The binder covers a patch of a Vannielia litorea response regulator formed by two helices and the loops beside them. Leucines, isoleucines, valines and prolines make much of this surface nonpolar, with serines and charged side chains set among them.

Target sequence: MTTVLILEDDLEFANLLKMGLESRGHEAEIVRSSHLAIERLEQGGIGMVLADIYIKEGGAPVPDGGLRLTGMITKARLSVRPPDWAKVPVVVITGALPRPGQSEILSVASSLGADGVLAKPFTPDDLHMEMLRLLPEID

Starting minibinder, 64 residues: NDEEELIALLKAMIEAILEIKDVSKERYKKLKTKFKDVMKVSKDDFSKFLSEEELEEYYNAVVQ

The predicted pose of the binder on its target:
């Protein structure tokens, strides 16, 4: 059983992922900003982060999404005395919209510390397979 | 809106990279190279929404 912290502003999609995780005996918590994600991580008990690169606040895109969160987690992970919450796997969610430079953007995400990528559209089963890859001690 | 989304993405990358600068010179060096690649490959798309001055300003925030 793992608690997944989901950074996602699309609550219908986030709740779909949460239901899929719960059906497999996991837990999920949903936050809508990178700062709320850090606050929750600091409380402990999170085993994995799933973070959408593209977050809206009040209907407008904001920089407080998955890239920002990945950087903050990695900064803590690389500190002199890294907290346990900074050691969890980080998976970024990217949109399906075709863009020049998307592979380069994902290369930045990986170098920032993202351990995996899921491109929309994906299913709760796709998320489960990524969890198995990143958390091999879950038998 | 594609413009607002691209600008937010660019700002997110810059801010995230600069946080790494103080904790890992090795990772920061790799991130600078990858950021240059993003700016080069996406130049035409960014130019639709950003002036040459704005593009240079974003580029220099990381590269310099």
């Amino acid at each position: 059983m793992t608690t997944v912290l989901i950074l996602e502003d699309d609550l219908e999609f986030a709740n779909l992922l949460k239901m899929g995780l719960e059906s497999r005996g996991h837990e999920a918590e949903i936050v809508r900003s990178s700062h709320l994600a850090i606050e929750r991580l600091e409380q402990g008990g999170i085993g994995m982060v799933l973070a959408d690169i593209y977050i809206k606040e009040g209907g407008a895109p904001v920089p407080d999404g998955g890239l920002r969160l990945t950087g903050m987690i990695t900064k803590a992970r690389l500190s002199v005395r890294p907290p346990d919450w900074a050691k969890v796997p980080v998976v970024v969610i990217t949109g399906a919209l075709p863009r020049p430079g998307q592979s380069e953007i994902l290369s930045v995400a990986s170098s920032l510390g993202a351990d995996g990528v899921l491109a929309k559209p994906f299913t709760p089963d796709d998320l489960h397979m990524e969890m198995l890859r990143l958390l091999p001690e879950i038998d | 809106n594609d413009e607002e989304e691209l600008i937010a993405l660019l700002k997110a990358m810059i801010e995230a990279i600069l946080e790494i600068k103080d904790v890992s010179k090795e990772r920061y060096k790799k991130l600078k190279t990858k950021f240059k690649d993003v700016m080069k490959v996406s130049k035409d798309d960014f130019s639709k929404f950003l002036s040459e001055e704005e593009l240079e300003e974003y580029y220099n925030a990381v590269v310099q």

Binder helix 1 runs from the target's P61 loop along the helix bearing R68 and K75. Binder helix 2 follows the target from L112 back to P100. All structures and binding outcomes here are computed rather than measured, and may be mistaken. Each design makes replacements in the parent, the best design so far.

## Design 1: I20S and K34M

Binder I20, in helix 1, rests against target T74. Binder K34, in helix 2, hydrogen-bonds to target S107 and lies against V108 and S111. The I20S/K34M variant is likely to bind far less avidly than the parent. The complex cannot be modelled reliably, so the new contacts are unknown. Lost nonpolar bulk, lost charge or both could be responsible.

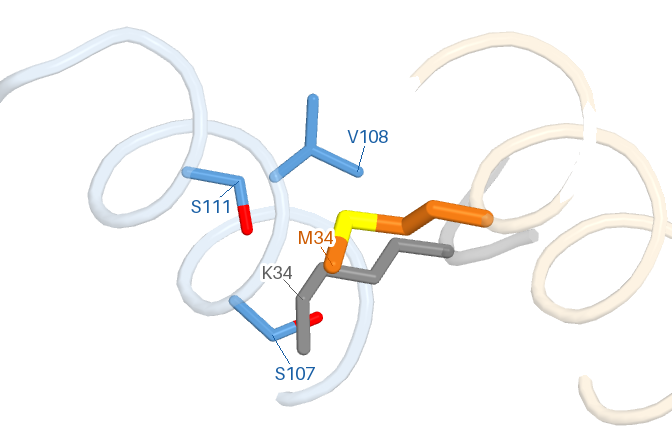
K34M beside target S107, V108 and S111, with the old side chain gray, the new one orange and target residues blue. Each close-up shows one of several predicted models, with close polar atoms joined by dashes; the text goes by what most predictions agree on, which may be fewer bonds.

## Design 2: A8F and K34S

Binder A8, in helix 1, touches target P61 and V62, while K34 meets target S107, V108 and S111. Modelled in the complex, A8F/K34S is seemingly a much weaker binder. Phenylalanine adds target P63 and serine hydrogen-bonds to S107 and S111, but binder E5 and A12 lose contacts with the P61 loop. The ring may crowd that loop, or the lysine may be missed.

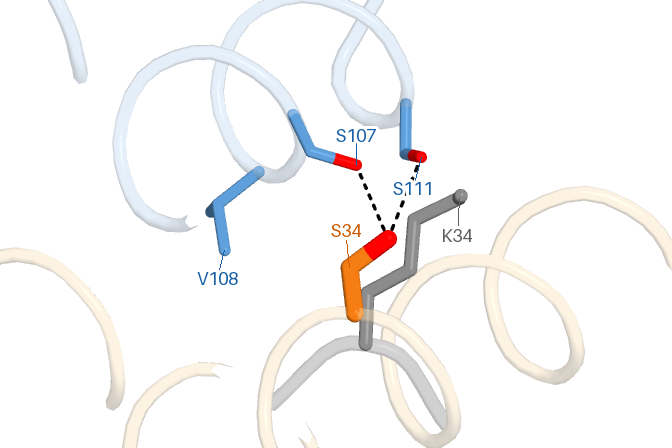
K34S with target S107, V108 and S111.

## Design 3: F35W

Binder F35, in helix 2, makes no lasting contact with the target. In the presence of F35W, predicted binding appears enhanced, and this design becomes the parent. Tryptophan makes no lasting contact either, but binder M13 gains target L67 and I105, and binder A8 gains target P63. The effect is presumably indirect, perhaps through how helix 1 is seated in this particular sequence.

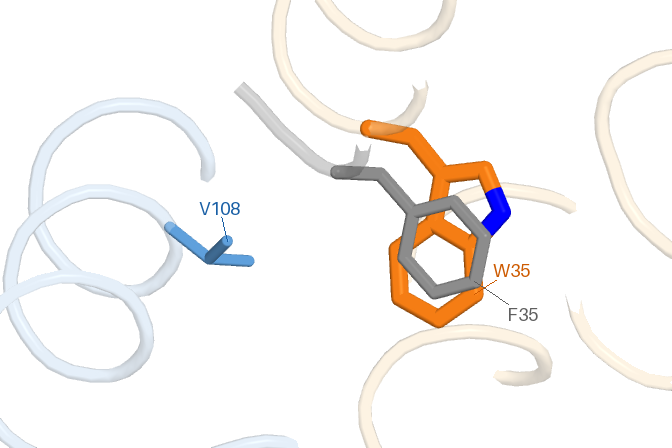
F35W with target V108.

## Design 4: K34W

Binder K34 hydrogen-bonds to target S107 and leans on V108. Carrying K34W, the binder is predicted to be far weaker than the parent. Tryptophan retains both contacts and adds target E104, yet binder E5 and L9 lose target Y54. A rigid, neutral ring may be a poor substitute for a flexible, positive chain here.

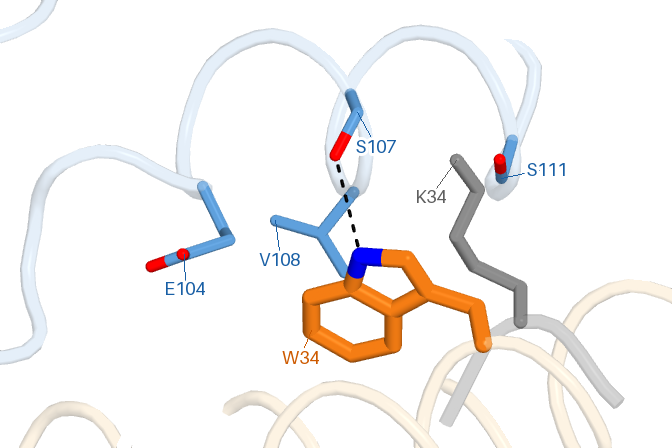
K34W with target E104, S107, V108 and S111.

## Design 5: L9V and A16G

In binder helix 1, L9 touches target Y54 and A16 touches target L112. The L9V/A16G mutant looks like an improvement in the prediction and becomes the parent, keeping F35W. Valine meets target I53, Y54 and I105, while glycine grazes L67, R68, G71 and L112. Binder E19 gains target G71 and M72. Smaller side chains may let the helix settle closer, though neither replacement can take sole credit.

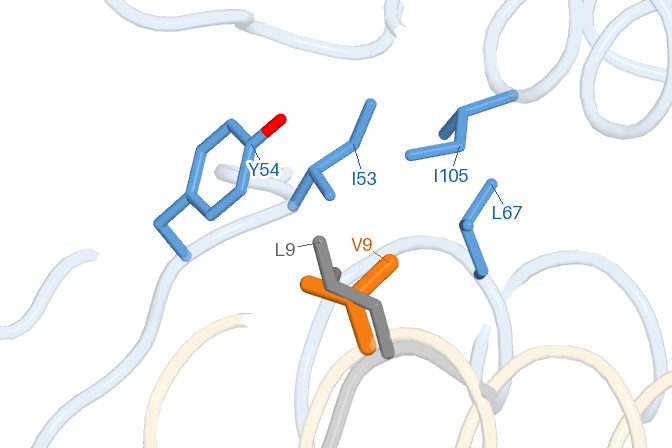
L9V with target I53, Y54, L67 and I105.

## Design 6: W35F

W35F restores the original residue where binder W35 has no persistent target contact. Predicted binding resembles that of the parent, so W35 stays. Phenylalanine also stays off the target, and nonpolar contacts elsewhere are both gained and lost. Tryptophan's earlier advantage apparently depends on the surrounding sequence.

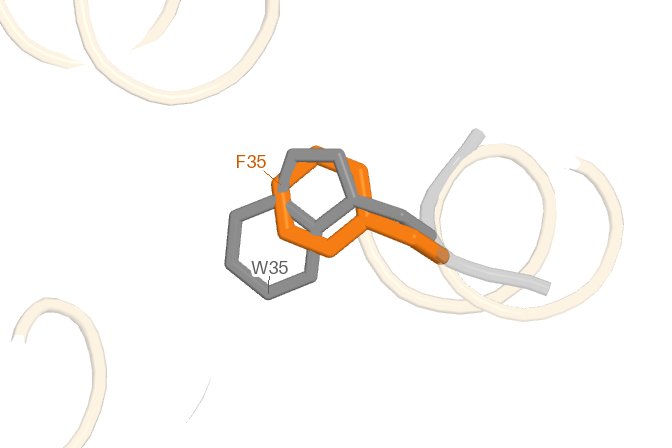
W35F, with no target residue near enough to draw.

## Design 7: A12Q and G16A

In binder helix 1, A12 touches target P63, and G16 skims target L67, R68, G71 and L112. The A12Q/G16A variant is expected to bind about as well as the parent, which is kept. Glutamine hydrogen-bonds to the target backbone at I53, G66, L67 and R68, and alanine meets L112. The cost of taking polar groups out of water, along with packing lost elsewhere, may offset the new bonds.

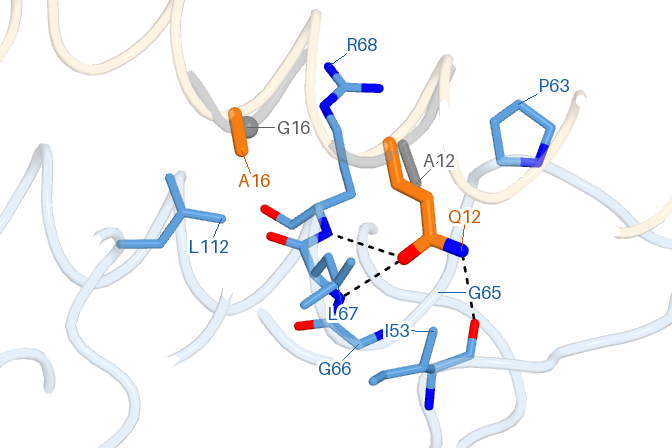
A12Q and G16A with target I53, P63, G65, G66, L67, R68 and L112.

## Design 8: M13I

Binder M13, in helix 1, sits against target L67, I105 and V108. Modelled with the target, M13I is seemingly no different as a binder, and the parent stands. Isoleucine reaches the same residues, suggesting that this nonpolar patch accepts more than one shape.

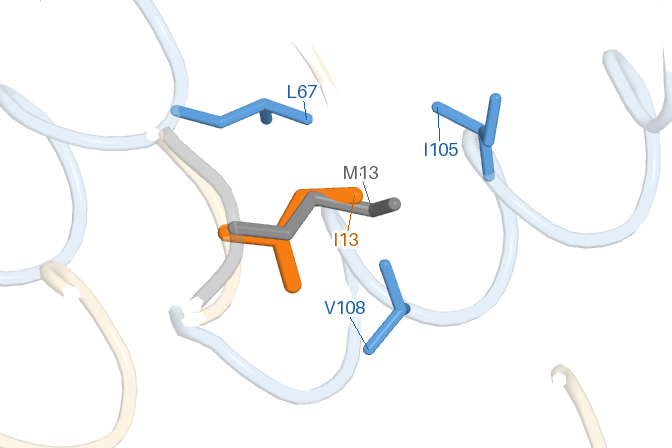
M13I with target L67, I105 and V108.

## Design 9: V41F and F49H

In binder helix 2, V41 touches target E104 and F49 touches target P100. With V41F and F49H, computed binding appears greatly diminished. The new phenylalanine spans target P100, G101 and E104, but histidine has no stable contact. Crowding at position 41 or the loss of a nonpolar ring against proline could each account for the drop.

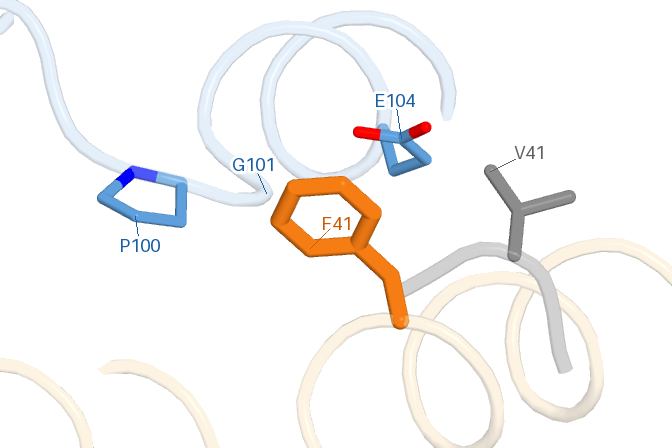
V41F with target P100, G101 and E104.

## Design 10: I17V and V38G

Binder I17, in helix 1, brushes target V108 and L112. Binder V38, in helix 2, rests on target E104 and V108. Carrying I17V and V38G, the binder is expected to be much weaker than the parent. No dependable bound arrangement emerges. Glycine removes a packing side chain and may loosen the helix, although I17V could contribute.

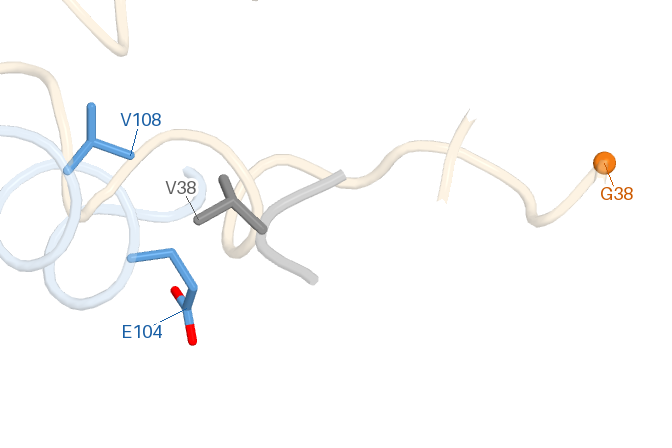
V38G, laid onto the parent's pose, with target E104 and V108.

## Design 11: M13V and R27N

Binder M13 touches target L67, I105 and V108. Binder R27, in helix 2, meets target L78 and hydrogen-bonds to the backbone of S111. The M13V/R27N mutant looks like a wash in the model, and neither replacement is kept. Valine gives up target I105, and asparagine retains only L78. Binder F46 picks up I105, which may compensate.

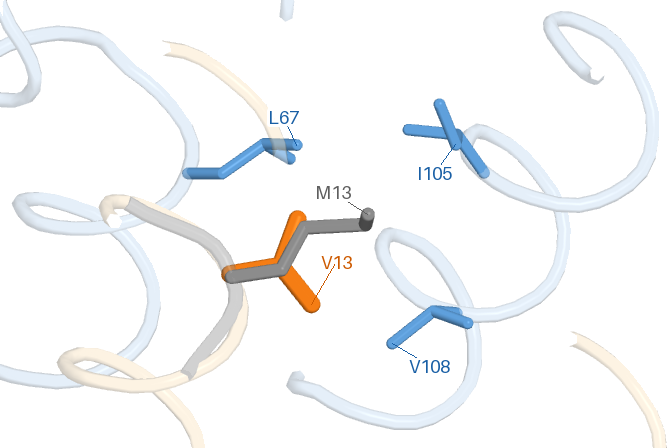
M13V with target L67, I105 and V108.

## Design 12: S24D

Binder S24, in the loop between helices 1 and 2, just reaches target L78. Predicted binding by S24D trails far behind that of the parent. Aspartate presses against L78, and binder I20 loses target K75. Placing a charge against leucine is plausibly costly, since it sheds water without gaining a polar partner.

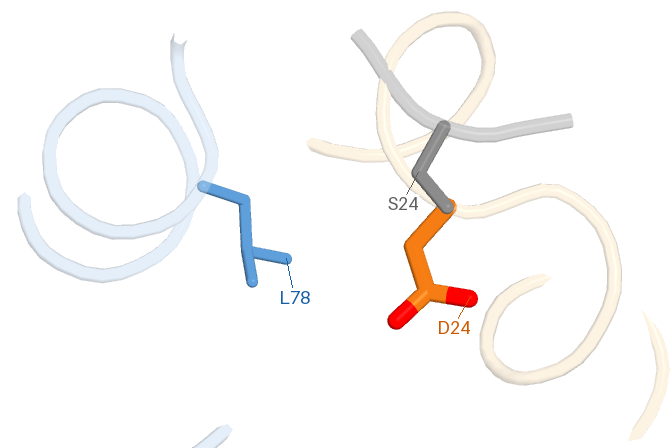
S24D with target L78.

## Design 13: D37K

Binder D37, in helix 2, has no regular partner on the target. The D37K variant is predicted to bind less avidly than the parent. Lysine only grazes target E104, despite their opposite charges, and binder I20 loses target K75 and L78. The charge reversal may disturb the fit indirectly.

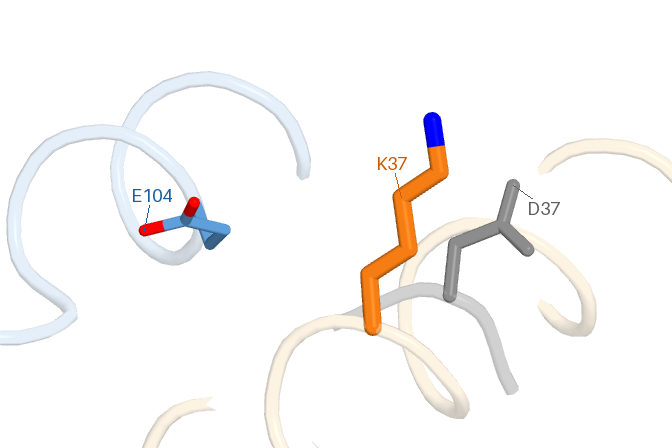
D37K with target E104.

## Design 14: L55I

Binder L55, in helix 3, makes no sustained target contact. In the modelled complex, L55I seemingly binds no differently, and the parent is retained. Isoleucine also stays outside the interface, which probably explains the tolerance.

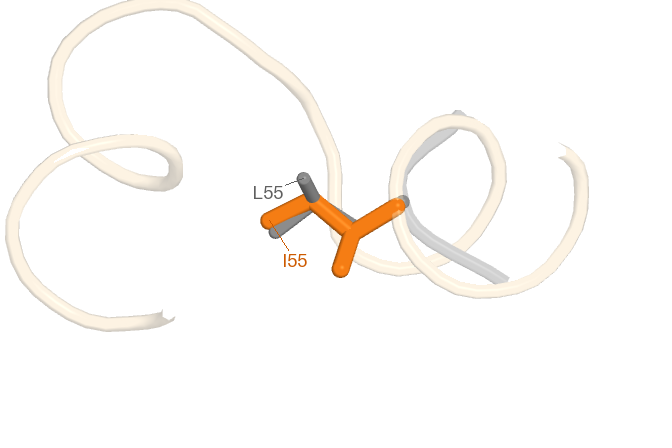
L55I, with no target residue near enough to draw.

## Design 15: E5K and F49Q

Binder E5, in helix 1, forms a salt bridge with target R99 and touches Y54 and P61. Binder F49 rests on target P100. In the presence of E5K and F49Q, predicted binding appears sharply diminished. The binder shifts, lysine keeps only Y54, and glutamine lets go of P100. Repulsion from R99 and the missing ring are both plausible causes.

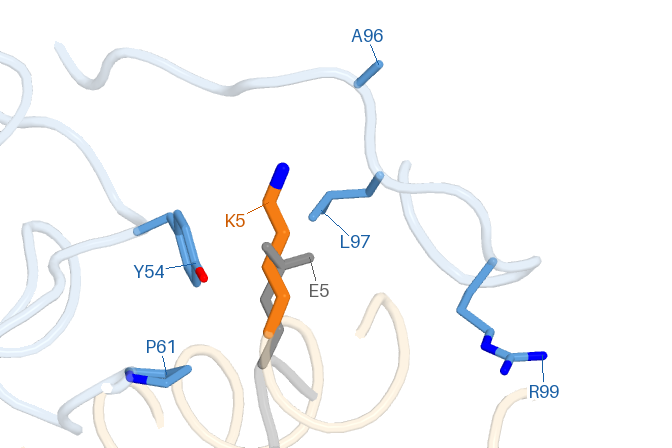
E5K with target Y54, P61, A96, L97 and R99.

## Design 16: V9T

Binder V9 nestles against target I53, Y54 and I105. Carrying V9T, the design is expected to bind much like the parent, so valine stays. Threonine retains only I105. Its valine-like size and branching may matter more than the individual contacts.

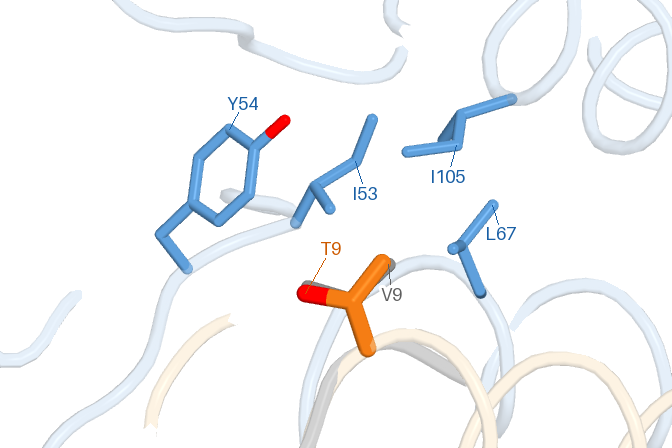
V9T with target I53, Y54, L67 and I105.

## Design 17: F46N

Binder F46, in helix 2, lies over target P100 and G101. The F46N mutant looks like a large step backward in predicted binding. Asparagine holds neither residue, and binder E5 loses its salt bridge to target R99. Proline and glycine offer a surface suited to an aromatic ring, which a small amide probably cannot cover.

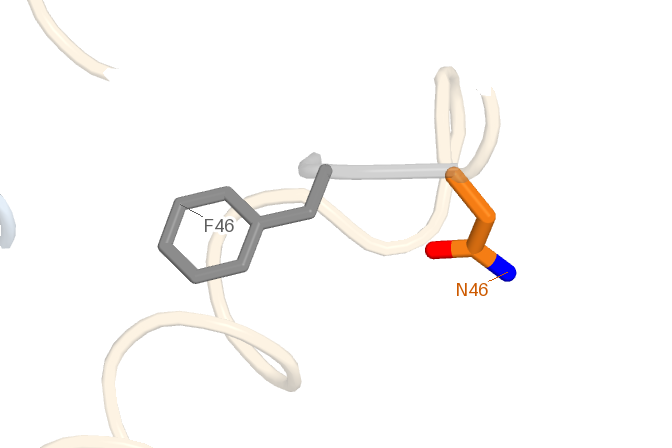
F46N, with the parent laid onto the new pose and no target residue near enough to draw.

## Design 18: L6I and K34Q

Binder L6, in helix 1, lightly touches target P100. Binder K34 hydrogen-bonds to target S107 and lies along V108 and S111. Computed binding by L6I/K34Q trails that of the parent. Isoleucine has no lasting contact, while glutamine hydrogen-bonds to both serines but loses lysine's packing. Hydrogen bonds alone may not replace lysine, though L6I could share responsibility.

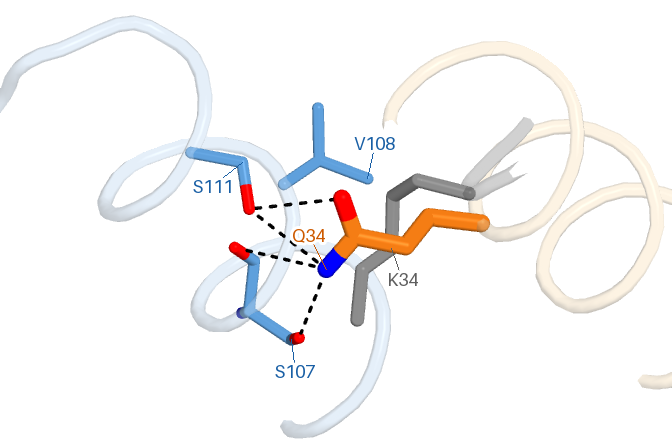
K34Q with target S107, V108 and S111.

## What this target wants

The best design overall is design 5, which carries L9V, A16G and F35W. It has a confidently modelled interface and is predicted to bind better than the start.

Final sequence: NDEEELIAVLKAMIEGILEIKDVSKERYKKLKTKWKDVMKVSKDDFSKFLSEEELEEYYNAVVQ

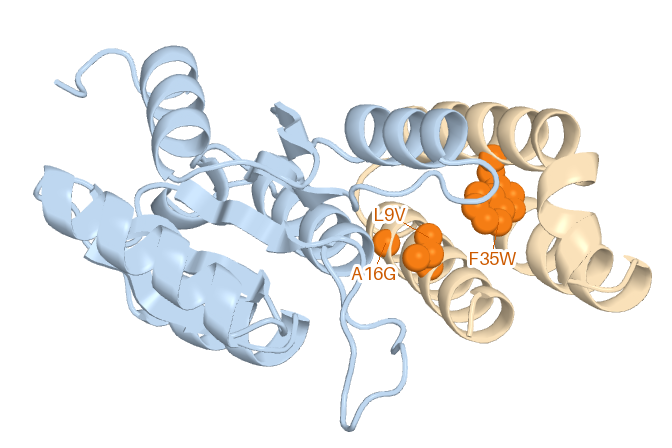
The final complex, with the target pale blue, the binder pale orange and the changes L9V, A16G and F35W marked by orange spheres.

On binder helix 1, the predictions favor glutamates facing positive target residues: E5 with R99, E15 with R68 and E19 with K75. They also favor a compact, branched residue at position 9 together with glycine at 16, although alanine at 16 is tolerated alongside Q12. Position 13 accepts several nonpolar shapes. Binder I20 covers target T74, K75 and L78, and many designs predicted to be weaker lose part of that contact.

On binder helix 2, the predictions favor lysine at 34 beside target S107, valines at 38 and 41 beside target E104, and phenylalanines at 46 and 49 over target P100. Of these, only K34 and F46 are supported by single replacements. Position 35 takes either tryptophan or phenylalanine in the final design.

The predictions argue against aspartate at binder position 24, a bulky ring at 34, lysine at 37 and a small polar residue at 46. Overall, they favor preserving close nonpolar packing over simply adding hydrogen bonds.